Researcher: The target is a hemerythrin-like domain-containing protein from Rhodospirillales: MFTISSKIGQLLHQDHVQAIALLQKLEQFLIAQTSKRPPDVANDAVKALLKDVAYIIDDEITRHFGFEEGHLFPALAEAGETGMTTFLAHEHGMIRPVAQELGALARTAMQEGFTPDSWKQFHSLGLEMVEREIFHIQKEEMGLLSAISALLDPMTDAELAMKFSES

The starting design is a 66-residue minibinder: DFEEEFEELEKELEELFEKAPDADPDERKEFEKKIAELFKKMDEVERKIREEGREKLRELRRELDR

Predicted structure:
């Protein structure tokens, strides 16, 4: 498999591994449930999952996408790559509203539980979020990390890694 | 083999990025087109993997319901 030689690539990969693990847990939970019967939010496993969805997805949108759009993609554009990063930024725009709505539903459910309607929404948006984000992460792992290794010099790599660590 | 398909796609992307710094404007447009095509293929492969998993789950449920 691909060996990640860049510092920023390794940090992004660590985020991706954590995100995939959460997305797989969310998917397994949703597949085990019917969309018609809300789970009991007093259950400890349900509470833990909702907390992860409410706060980790928010971190992914704010920190990870924001860093890529604000720092990484511009650096790759300076190095001559714009098509892939434009594609990925477009996917960020498609993912953000799904993630934001899912997080809001999770936060409300932690406070008030699910209604049948809010559970149906959460179930549907959760499966959509899992698919969209997994597909997006695959493209970053296969394309973005390769571009970083091929195009960014060690000084730019180190600067980006420092900025990512501060975000 | 889906894993092999992903490795071939990764190799093609890596080759494109090695050429990108020296590409003229026409070559850059061609690289952008190839990248979009490769990403579409990745989505199609991933979709097939996930559909196979769902079909296996449906088959298991039918056997348990007998």
């Amino acid at each position: 498999m691909f060996t990640i030689s860049s510092k920023i690539g390794q940090l992004l990969h660590q985020d991706h591994v954590q995100a995939i693990a959460l997305l797989q847990k969310l998917e397994q939970f949703l597949i085990a449930q019917t969309s018609k019967r809300p789970p009991d939010v007093a259950n400890d496993a349900v509470k833990a999952l909702l907390k992860d969805v409410a706060y980790i997805i928010d971190d992914e949108i704010t920190r990870h996408f924001g860093f890529e759009e604000g720092h990484l993609f511009p650096a790759l554009a300076e190095a001559g790559e714009t098509g892939m990063t434009t594609f990925l930024a477009h996917e960020h725009g498609m993912i953000r509203p799904v993630a934001q709505e899912l997080g809001a539903l999770a936060r409300t459910a932690m406070q008030e539980g699910f209604t049948p309607d809010s559970w149906k929404q959460f179930h549907s948006l959760g499966l959509e979020m899992v698919e969209r984000e997994i597909f997006h992460i695959q493209k970053e792992e296969m394309g973005l990390l390769s571009a970083i290794s091929a195009l960014l010099d060690p000084m730019t790599d180190a600067e980006l890694a420092m900025k990512f660590s501060e975000s | 083999d889906f894993e092999e398909e992903f490795e071939e796609l990764e190799k093609e992307l890596e080759e494109l990025f090695e050429k990108a710094p020296d590409a003229d404007p026409d070559e850059r447009k061609e690289f952008e087109k190839k990248i979009a095509e490769l990403f579409k293929k990745m989505d199609e492969v991933e979709r097939k993997i996930r559909e196979e998993g769902r079909e296996k789950l449906r088959e298991l449920r039918r056997e348990l319901d007998r």

Where do they meet?

Modeller: The binder's two helices lie across a mostly helical surface, where target Met84, Phe87, Phe135, Met142 and Leu151 offer nonpolar patches among charged residues such as Glu27 and Lys139. All structures and binding effects here are computed, not measured. Each variant is compared with the template, the best design so far.

Researcher: What about glutamine in place of Leu13, with alanine in place of Arg61?

Modeller: Predicted affinity falls sharply, and no reliable pose emerges. Leu13, in the first helix, rests against target Met142, which may favor a nonpolar neighbor. Arg61, in the second, only grazes target Ile31.

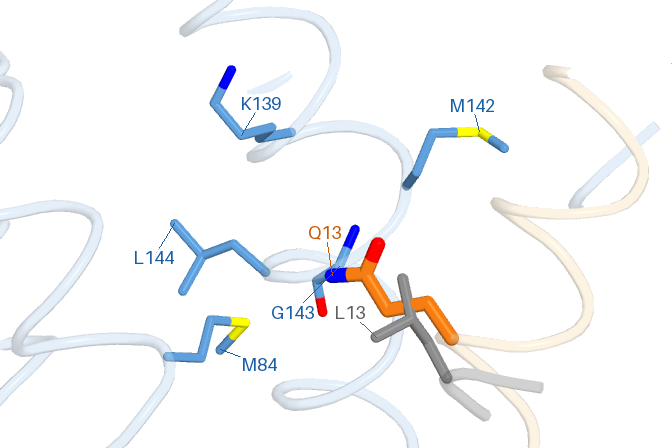
Glutamine in place of Leu13, overlaid on the template pose near target Met142, with the old side chain gray, the new orange and target residues blue. Here and below, any dashes link polar atoms that lie close in one sampled model; a bond that most other predictions lack is treated as absent in the text.

Researcher: Alanine in place of Glu10, and valine in place of Leu57?

Modeller: The pair is predicted to be very damaging, leaving the placement uncertain. Alanine probably cannot reach target Phe2 and Met142 as Glu10 does. Leu57 hardly meets target Ile31, but valine suits helices less well.

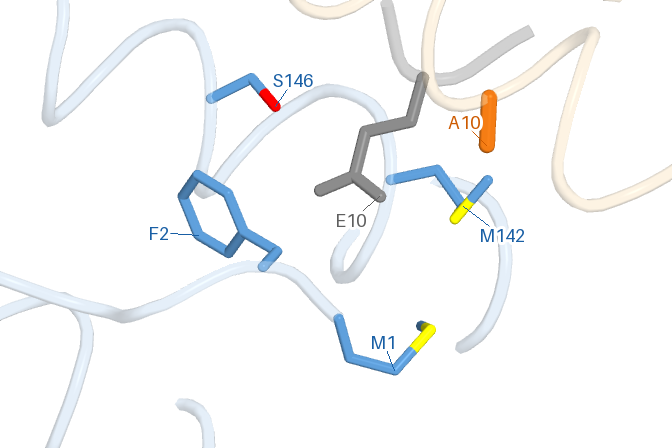
Alanine in place of Glu10, overlaid on the template pose near target Phe2 and Met142.

Researcher: Glutamine in place of Glu18, and tyrosine in place of Asp43?

Modeller: These are predicted to weaken binding greatly, with no dependable pose. Glu18 just brushes target Ala150. Asp43, though near the like-charged target Glu91, forms a salt bridge with target Lys139 that tyrosine cannot keep.

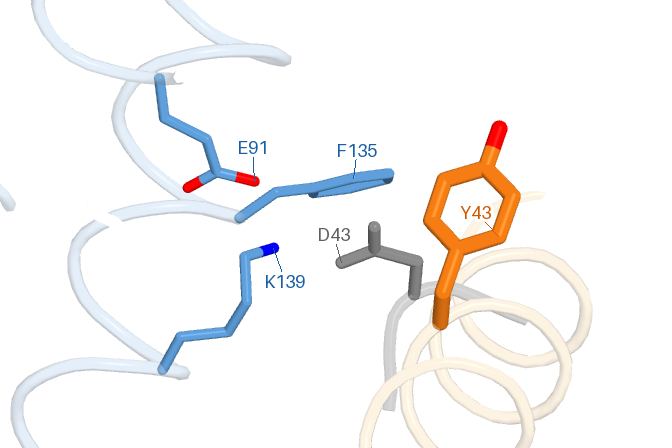
Tyrosine in place of Asp43, overlaid on the template pose near target Glu91, Phe135 and Lys139.

Researcher: Serine in place of Phe39, and glutamine in place of Arg50?

Modeller: Predicted affinity falls steeply, and the pose is unresolved. Phe39 covers target Met84, Phe87 and Lys139, while Arg50 pairs with target Glu27. Losing either the ring or the charge could be responsible.

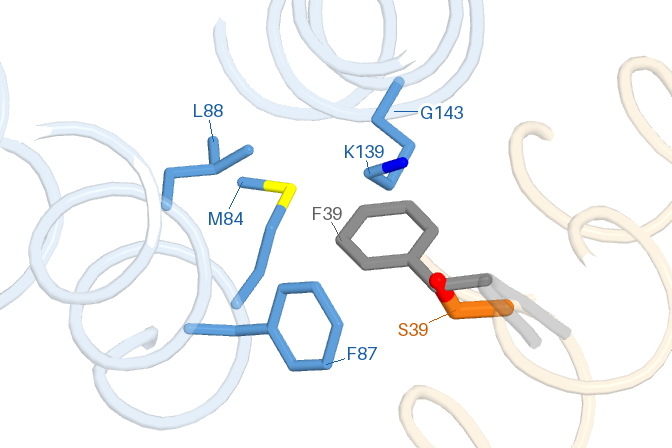
Serine in place of Phe39, overlaid on the template pose near target Met84, Phe87 and Lys139.

Researcher: Isoleucine in place of Glu10, and glutamate in place of Phe39?

Modeller: This is predicted to be severely damaging, without a trustworthy pose. Glutamate would bring charge against target Met84 and Phe87, a plausible cost, though isoleucine's share is unknown.

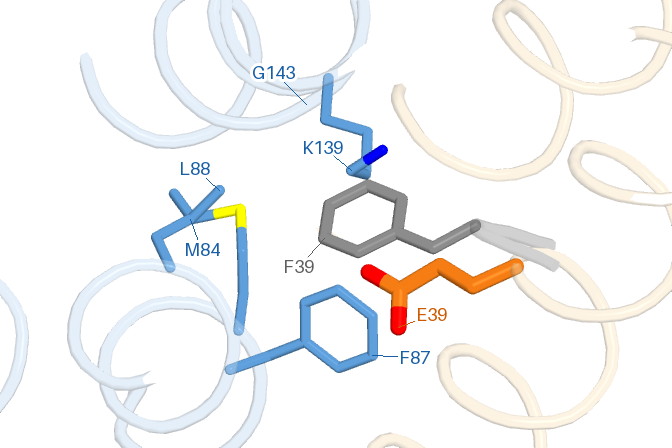
Glutamate in place of Phe39, overlaid on the template pose near target Met84 and Phe87.

Researcher: Aspartate in place of Pro21, with alanine in place of Arg61?

Modeller: The variant is predicted to weaken binding drastically and finds no convincing position. Pro21 sits against target Leu151, an unlikely partner for a carboxylate, but the Arg61 mutation may also matter.

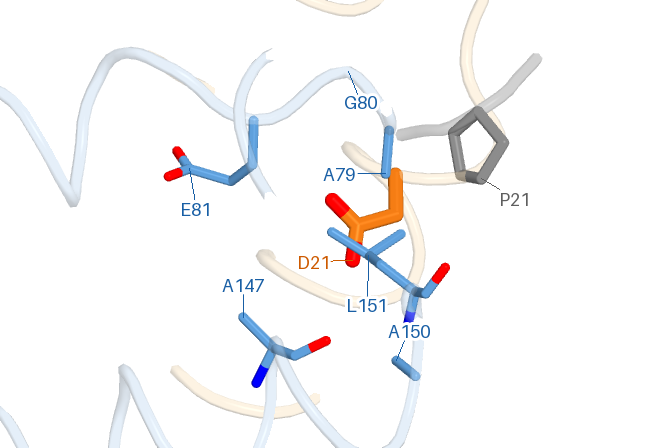
Aspartate in place of Pro21, overlaid on the template pose near target Ala150 and Leu151.

Researcher: Tyrosine in place of Phe6, and serine in place of Ala20?

Modeller: Predicted affinity falls a long way, with the placement in doubt. Phe6 lies on target Met142, and Ala20 skims target Gly80 and Leu151. Both mutations add hydroxyls, which may be costly to bury.

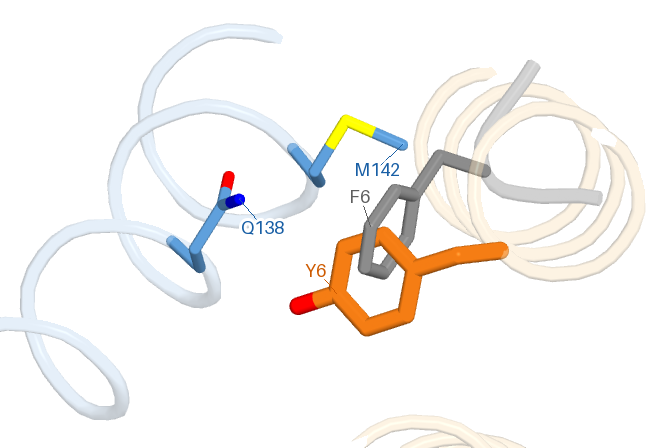
Tyrosine in place of Phe6, overlaid on the template pose near target Gln138 and Met142.

Researcher: Arginine in place of Glu3, and tyrosine in place of Arg47?

Modeller: Together they are predicted to be highly damaging, giving no credible pose. Glu3 has no lasting target contact. Arg47 leans on target Phe135, and tyrosine may fit there less well than a flexible cation.

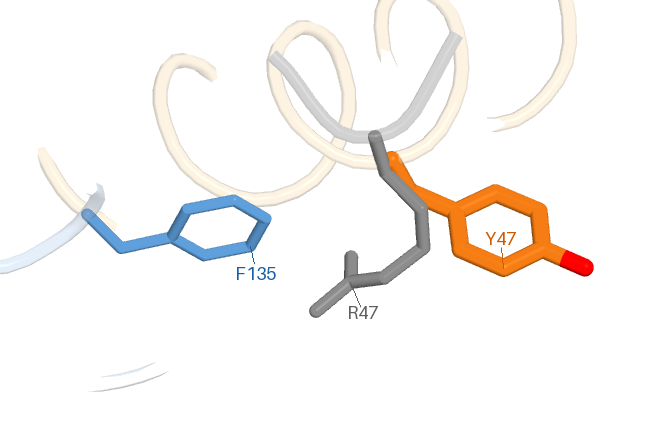
Tyrosine in place of Arg47, overlaid on the template pose near target Phe135.

Researcher: Asparagine in place of Glu7, and phenylalanine in place of Leu57?

Modeller: They are predicted to weaken binding severely, and the complex is poorly defined. The original residues only graze target Met142 and Ile31 respectively, so contacts do not explain this.

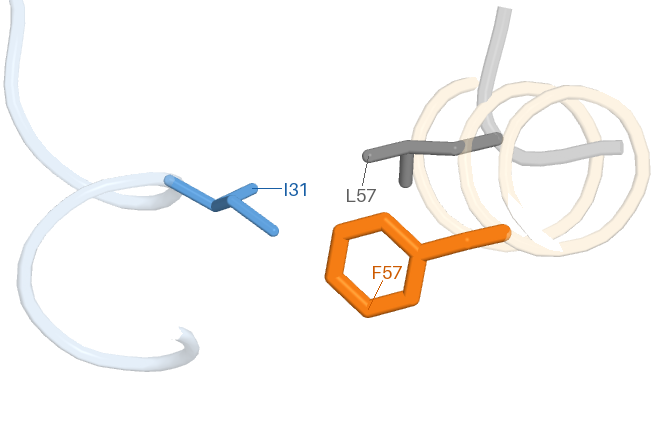
Phenylalanine in place of Leu57, overlaid on the template pose near target Ile31.

Researcher: Leucine in place of Phe6, and glutamate in place of Arg61?

Modeller: Predicted affinity falls, though less drastically, and the pose is again unreliable. Leucine may cover target Met142 less well than the ring, while the charge reversal near target Ile31 could also contribute.

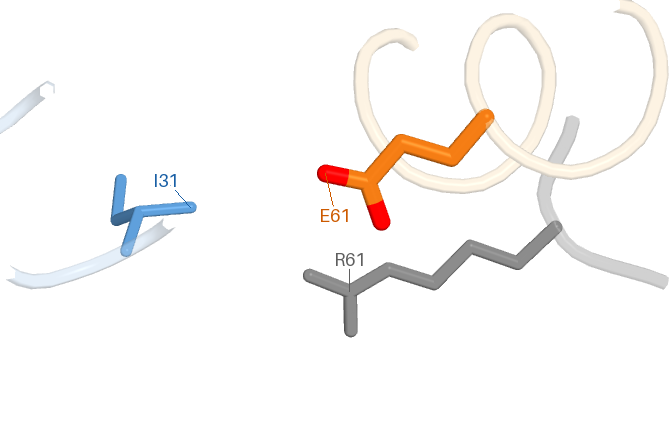
Glutamate in place of Arg61, overlaid on the template pose near target Ile31.

Researcher: Tyrosine in place of Glu10, and isoleucine in place of Phe39?

Modeller: This is predicted to be very damaging, with no settled pose. Isoleucine remains nonpolar, so the patch at target Met84 and Phe87 may need phenylalanine's shape too. Alternatively, tyrosine may crowd target Phe2 and Met142.

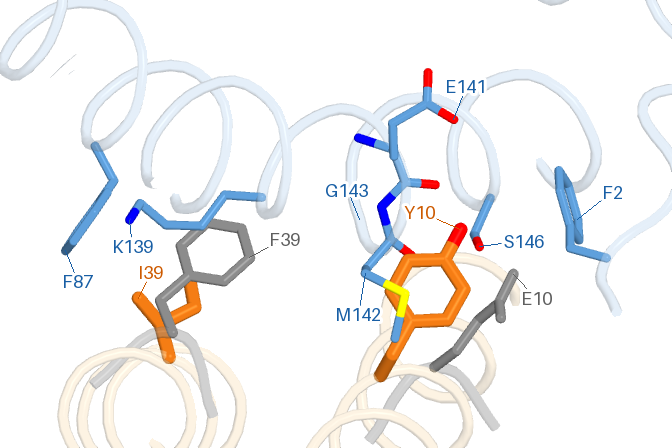
Tyrosine in place of Glu10 and isoleucine in place of Phe39, overlaid on the template pose near target Phe2, Phe87 and Met142.

Researcher: Asparagine in place of Glu32, and glutamine in place of Leu57?

Modeller: The pair is predicted to strengthen binding and becomes the template. Asn32 keeps glutamate's packing against target Gly83 and adds a hydrogen bond to its backbone, which an amide can do by donating a hydrogen. Gln57 brushes target Gln28 instead of Ile31. The new bond is a plausible cause, but neither mutation is isolated.

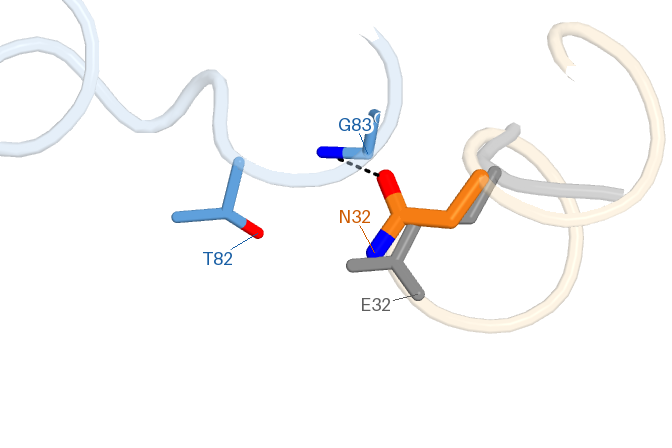
Asparagine in place of Glu32, beside target Thr82 and Gly83.

Researcher: Asparagine in place of Leu13, and glutamate in place of Arg47?

Modeller: Predicted affinity falls heavily, leaving no reliable pose. In this template Leu13 only skims target Met142 and Gly143, while Arg47 forms a salt bridge with target Glu131. Glutamate would probably turn that attraction into repulsion.

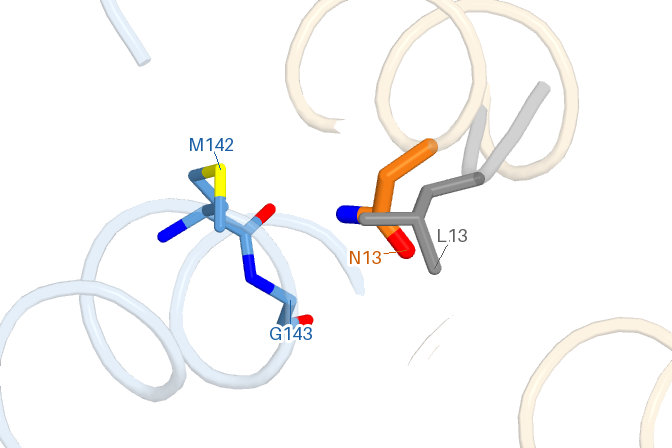
Asparagine in place of Leu13, near target Met142 and Gly143.

Researcher: Tryptophan in place of Phe17, and glutamate in place of Asp43?

Modeller: These are predicted to weaken binding greatly, with uncertain placement. Phe17 nestles among target Glu81, Met84, Gly143, Ser146 and Ala147, where tryptophan may be too large. The longer acid at binder position 43 might also approach target Glu91 too closely.

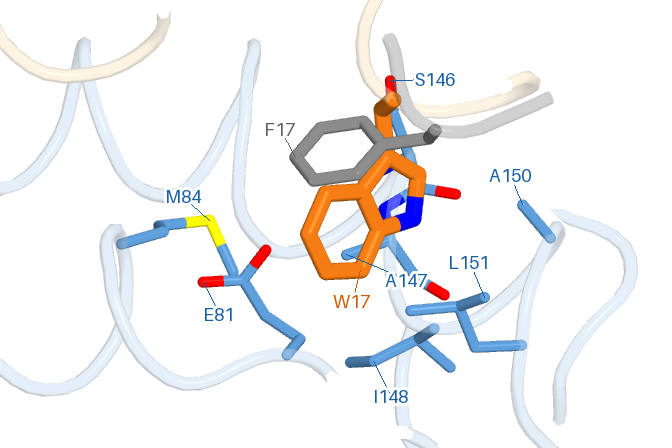
Tryptophan in place of Phe17, overlaid on the template pose near target Met84, Ser146 and Ala147.

Researcher: Isoleucine in place of both Met42 and Glu63?

Modeller: This is predicted to be advantageous, and both mutations enter the template. Ile42 keeps methionine's packing on target Lys139 and Met142 but leaves Gln138. Binder position 63 has no stable contact either way. Elsewhere, Asn32 gains hydrogen bonds to the backbone of target Gly80 and Thr82 but stops packing on Gly83, and binder Arg28 loses its bond to target Gly80. Binder Asp43 replaces Ala36 against target Phe87. The gain may reflect this wider adjustment.

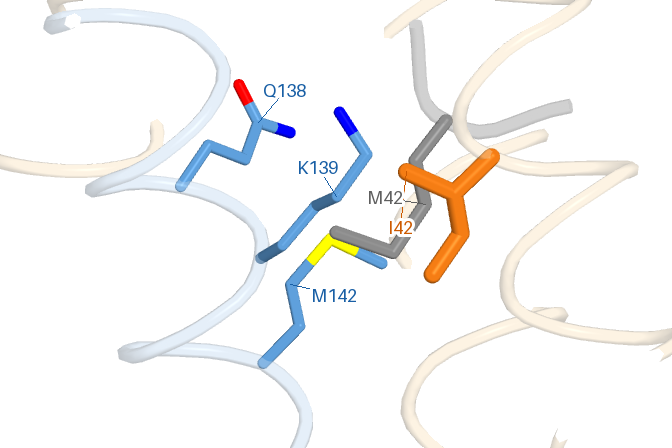
Isoleucine in place of Met42, beside target Gln138, Lys139 and Met142.

Researcher: Proline in place of Glu14, and threonine in place of Leu64?

Modeller: Predicted affinity falls sharply. Pro14 grazes target Ser146 as glutamate does, while Thr64 loses leucine's packing on target Ile20 and Glu141. Binder Arg50 gains a salt bridge to target Glu27, but binder Phe6, Asp43 and Ile49 lose some packing. Proline lacks a backbone hydrogen-bond donor and may distort the first helix.

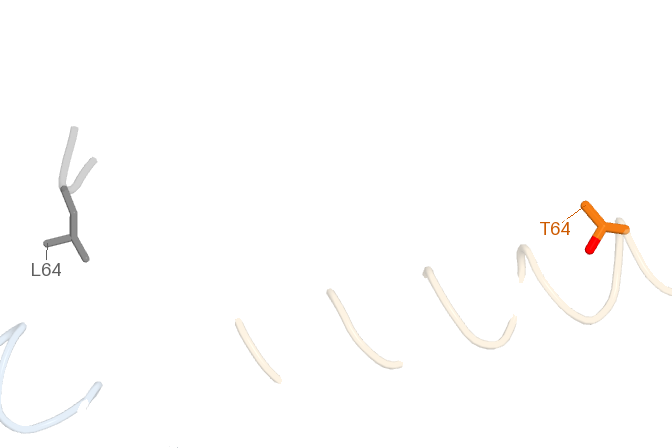
Threonine in place of Leu64, with the old binder laid onto the new pose.

Researcher: Arginine in place of Glu10, and lysine in place of Leu60?

Modeller: The pair is predicted to be tolerated, with little change, so the template stays. Arg10 touches target Met142 as glutamate does, suggesting that a long, flexible chain matters more than its charge. Lys60 gives up leucine's packing on target Phe135 and Gln138 without evident net cost.

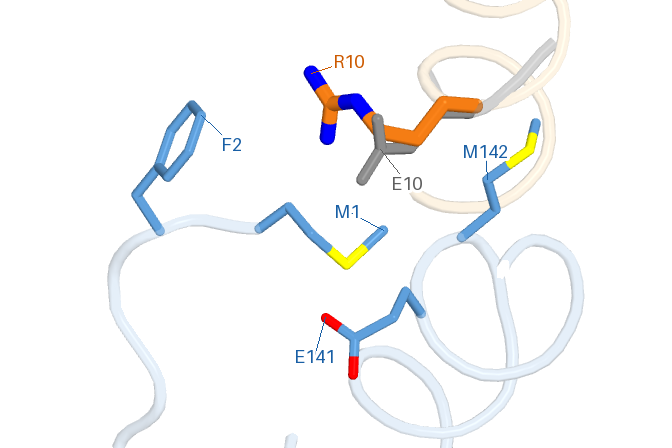
Arginine in place of Glu10, near target Phe2 and Met142.

Researcher: Valine in place of Phe17, and isoleucine in place of Leu64?

Modeller: Predicted affinity rises, and both are kept. The pose shifts: Val17 leaves target Met84, Gly143 and Ser146, keeps Ala147 and reaches Leu151. Binder Arg28 regains its bond to target Gly80, and Ala36 replaces Asp43 against target Phe87. Asn32 trades its backbone bonds to target Gly80 and Thr82 for packing on Gly83. A smaller side chain may let the helices reseat. Ile64 also loses leucine's contacts, so that loss alone probably does not explain the threonine variant.

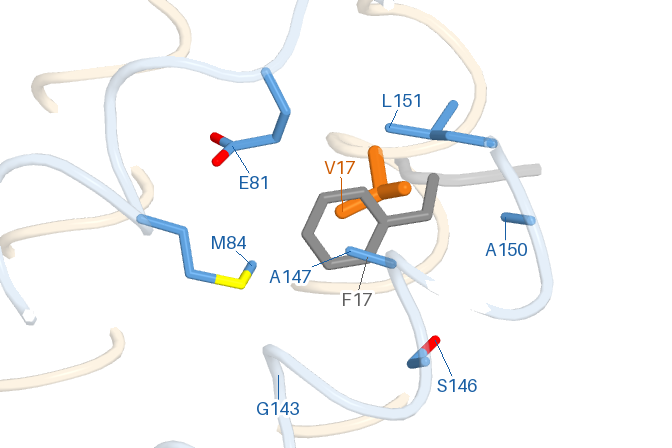
Valine in place of Phe17, near target Met84, Ala147 and Leu151.

Researcher: Which design is best overall?

Modeller: That last variant, with a confidently modelled interface and predicted affinity far above the start: DFEEEFEELEKELEELVEKAPDADPDERKEFNKKIAELFKKIDEVERKIREEGREKQRELRRIIDR

It carries Val17, Asn32, Ile42, Gln57, Ile63 and Ile64.

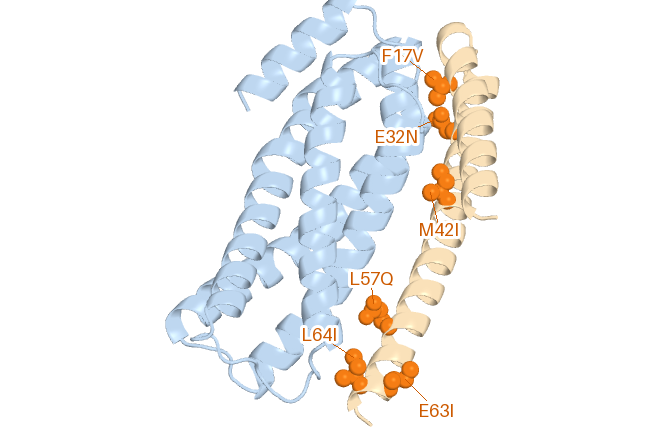
The final complex, with the target pale blue, the binder pale orange and mutated side chains as orange spheres.

Researcher: What does this target want from a binder?

Modeller: The predictions favor a nonpolar core: binder Phe39 on target Met84, Phe87 and Leu88, Ile35 on target Met84, and Phe6 and Ile42 on target Met142. Compact Val17 and Pro21 suit target Leu151. Binder Arg28 and Asn32 supply hydrogen bonds around target Gly80 to Gly83. Binder Asp43, Arg47 and Arg50 surround target Phe135 and pair with target Lys139, Glu131 and Glu27 respectively.

They disfavor replacing those charged residues or either of those phenylalanines, polar residues at binder positions 13 and 21, extra bulk at 17, and proline at 14. Because mutations always come in pairs, each single-residue preference remains an inference.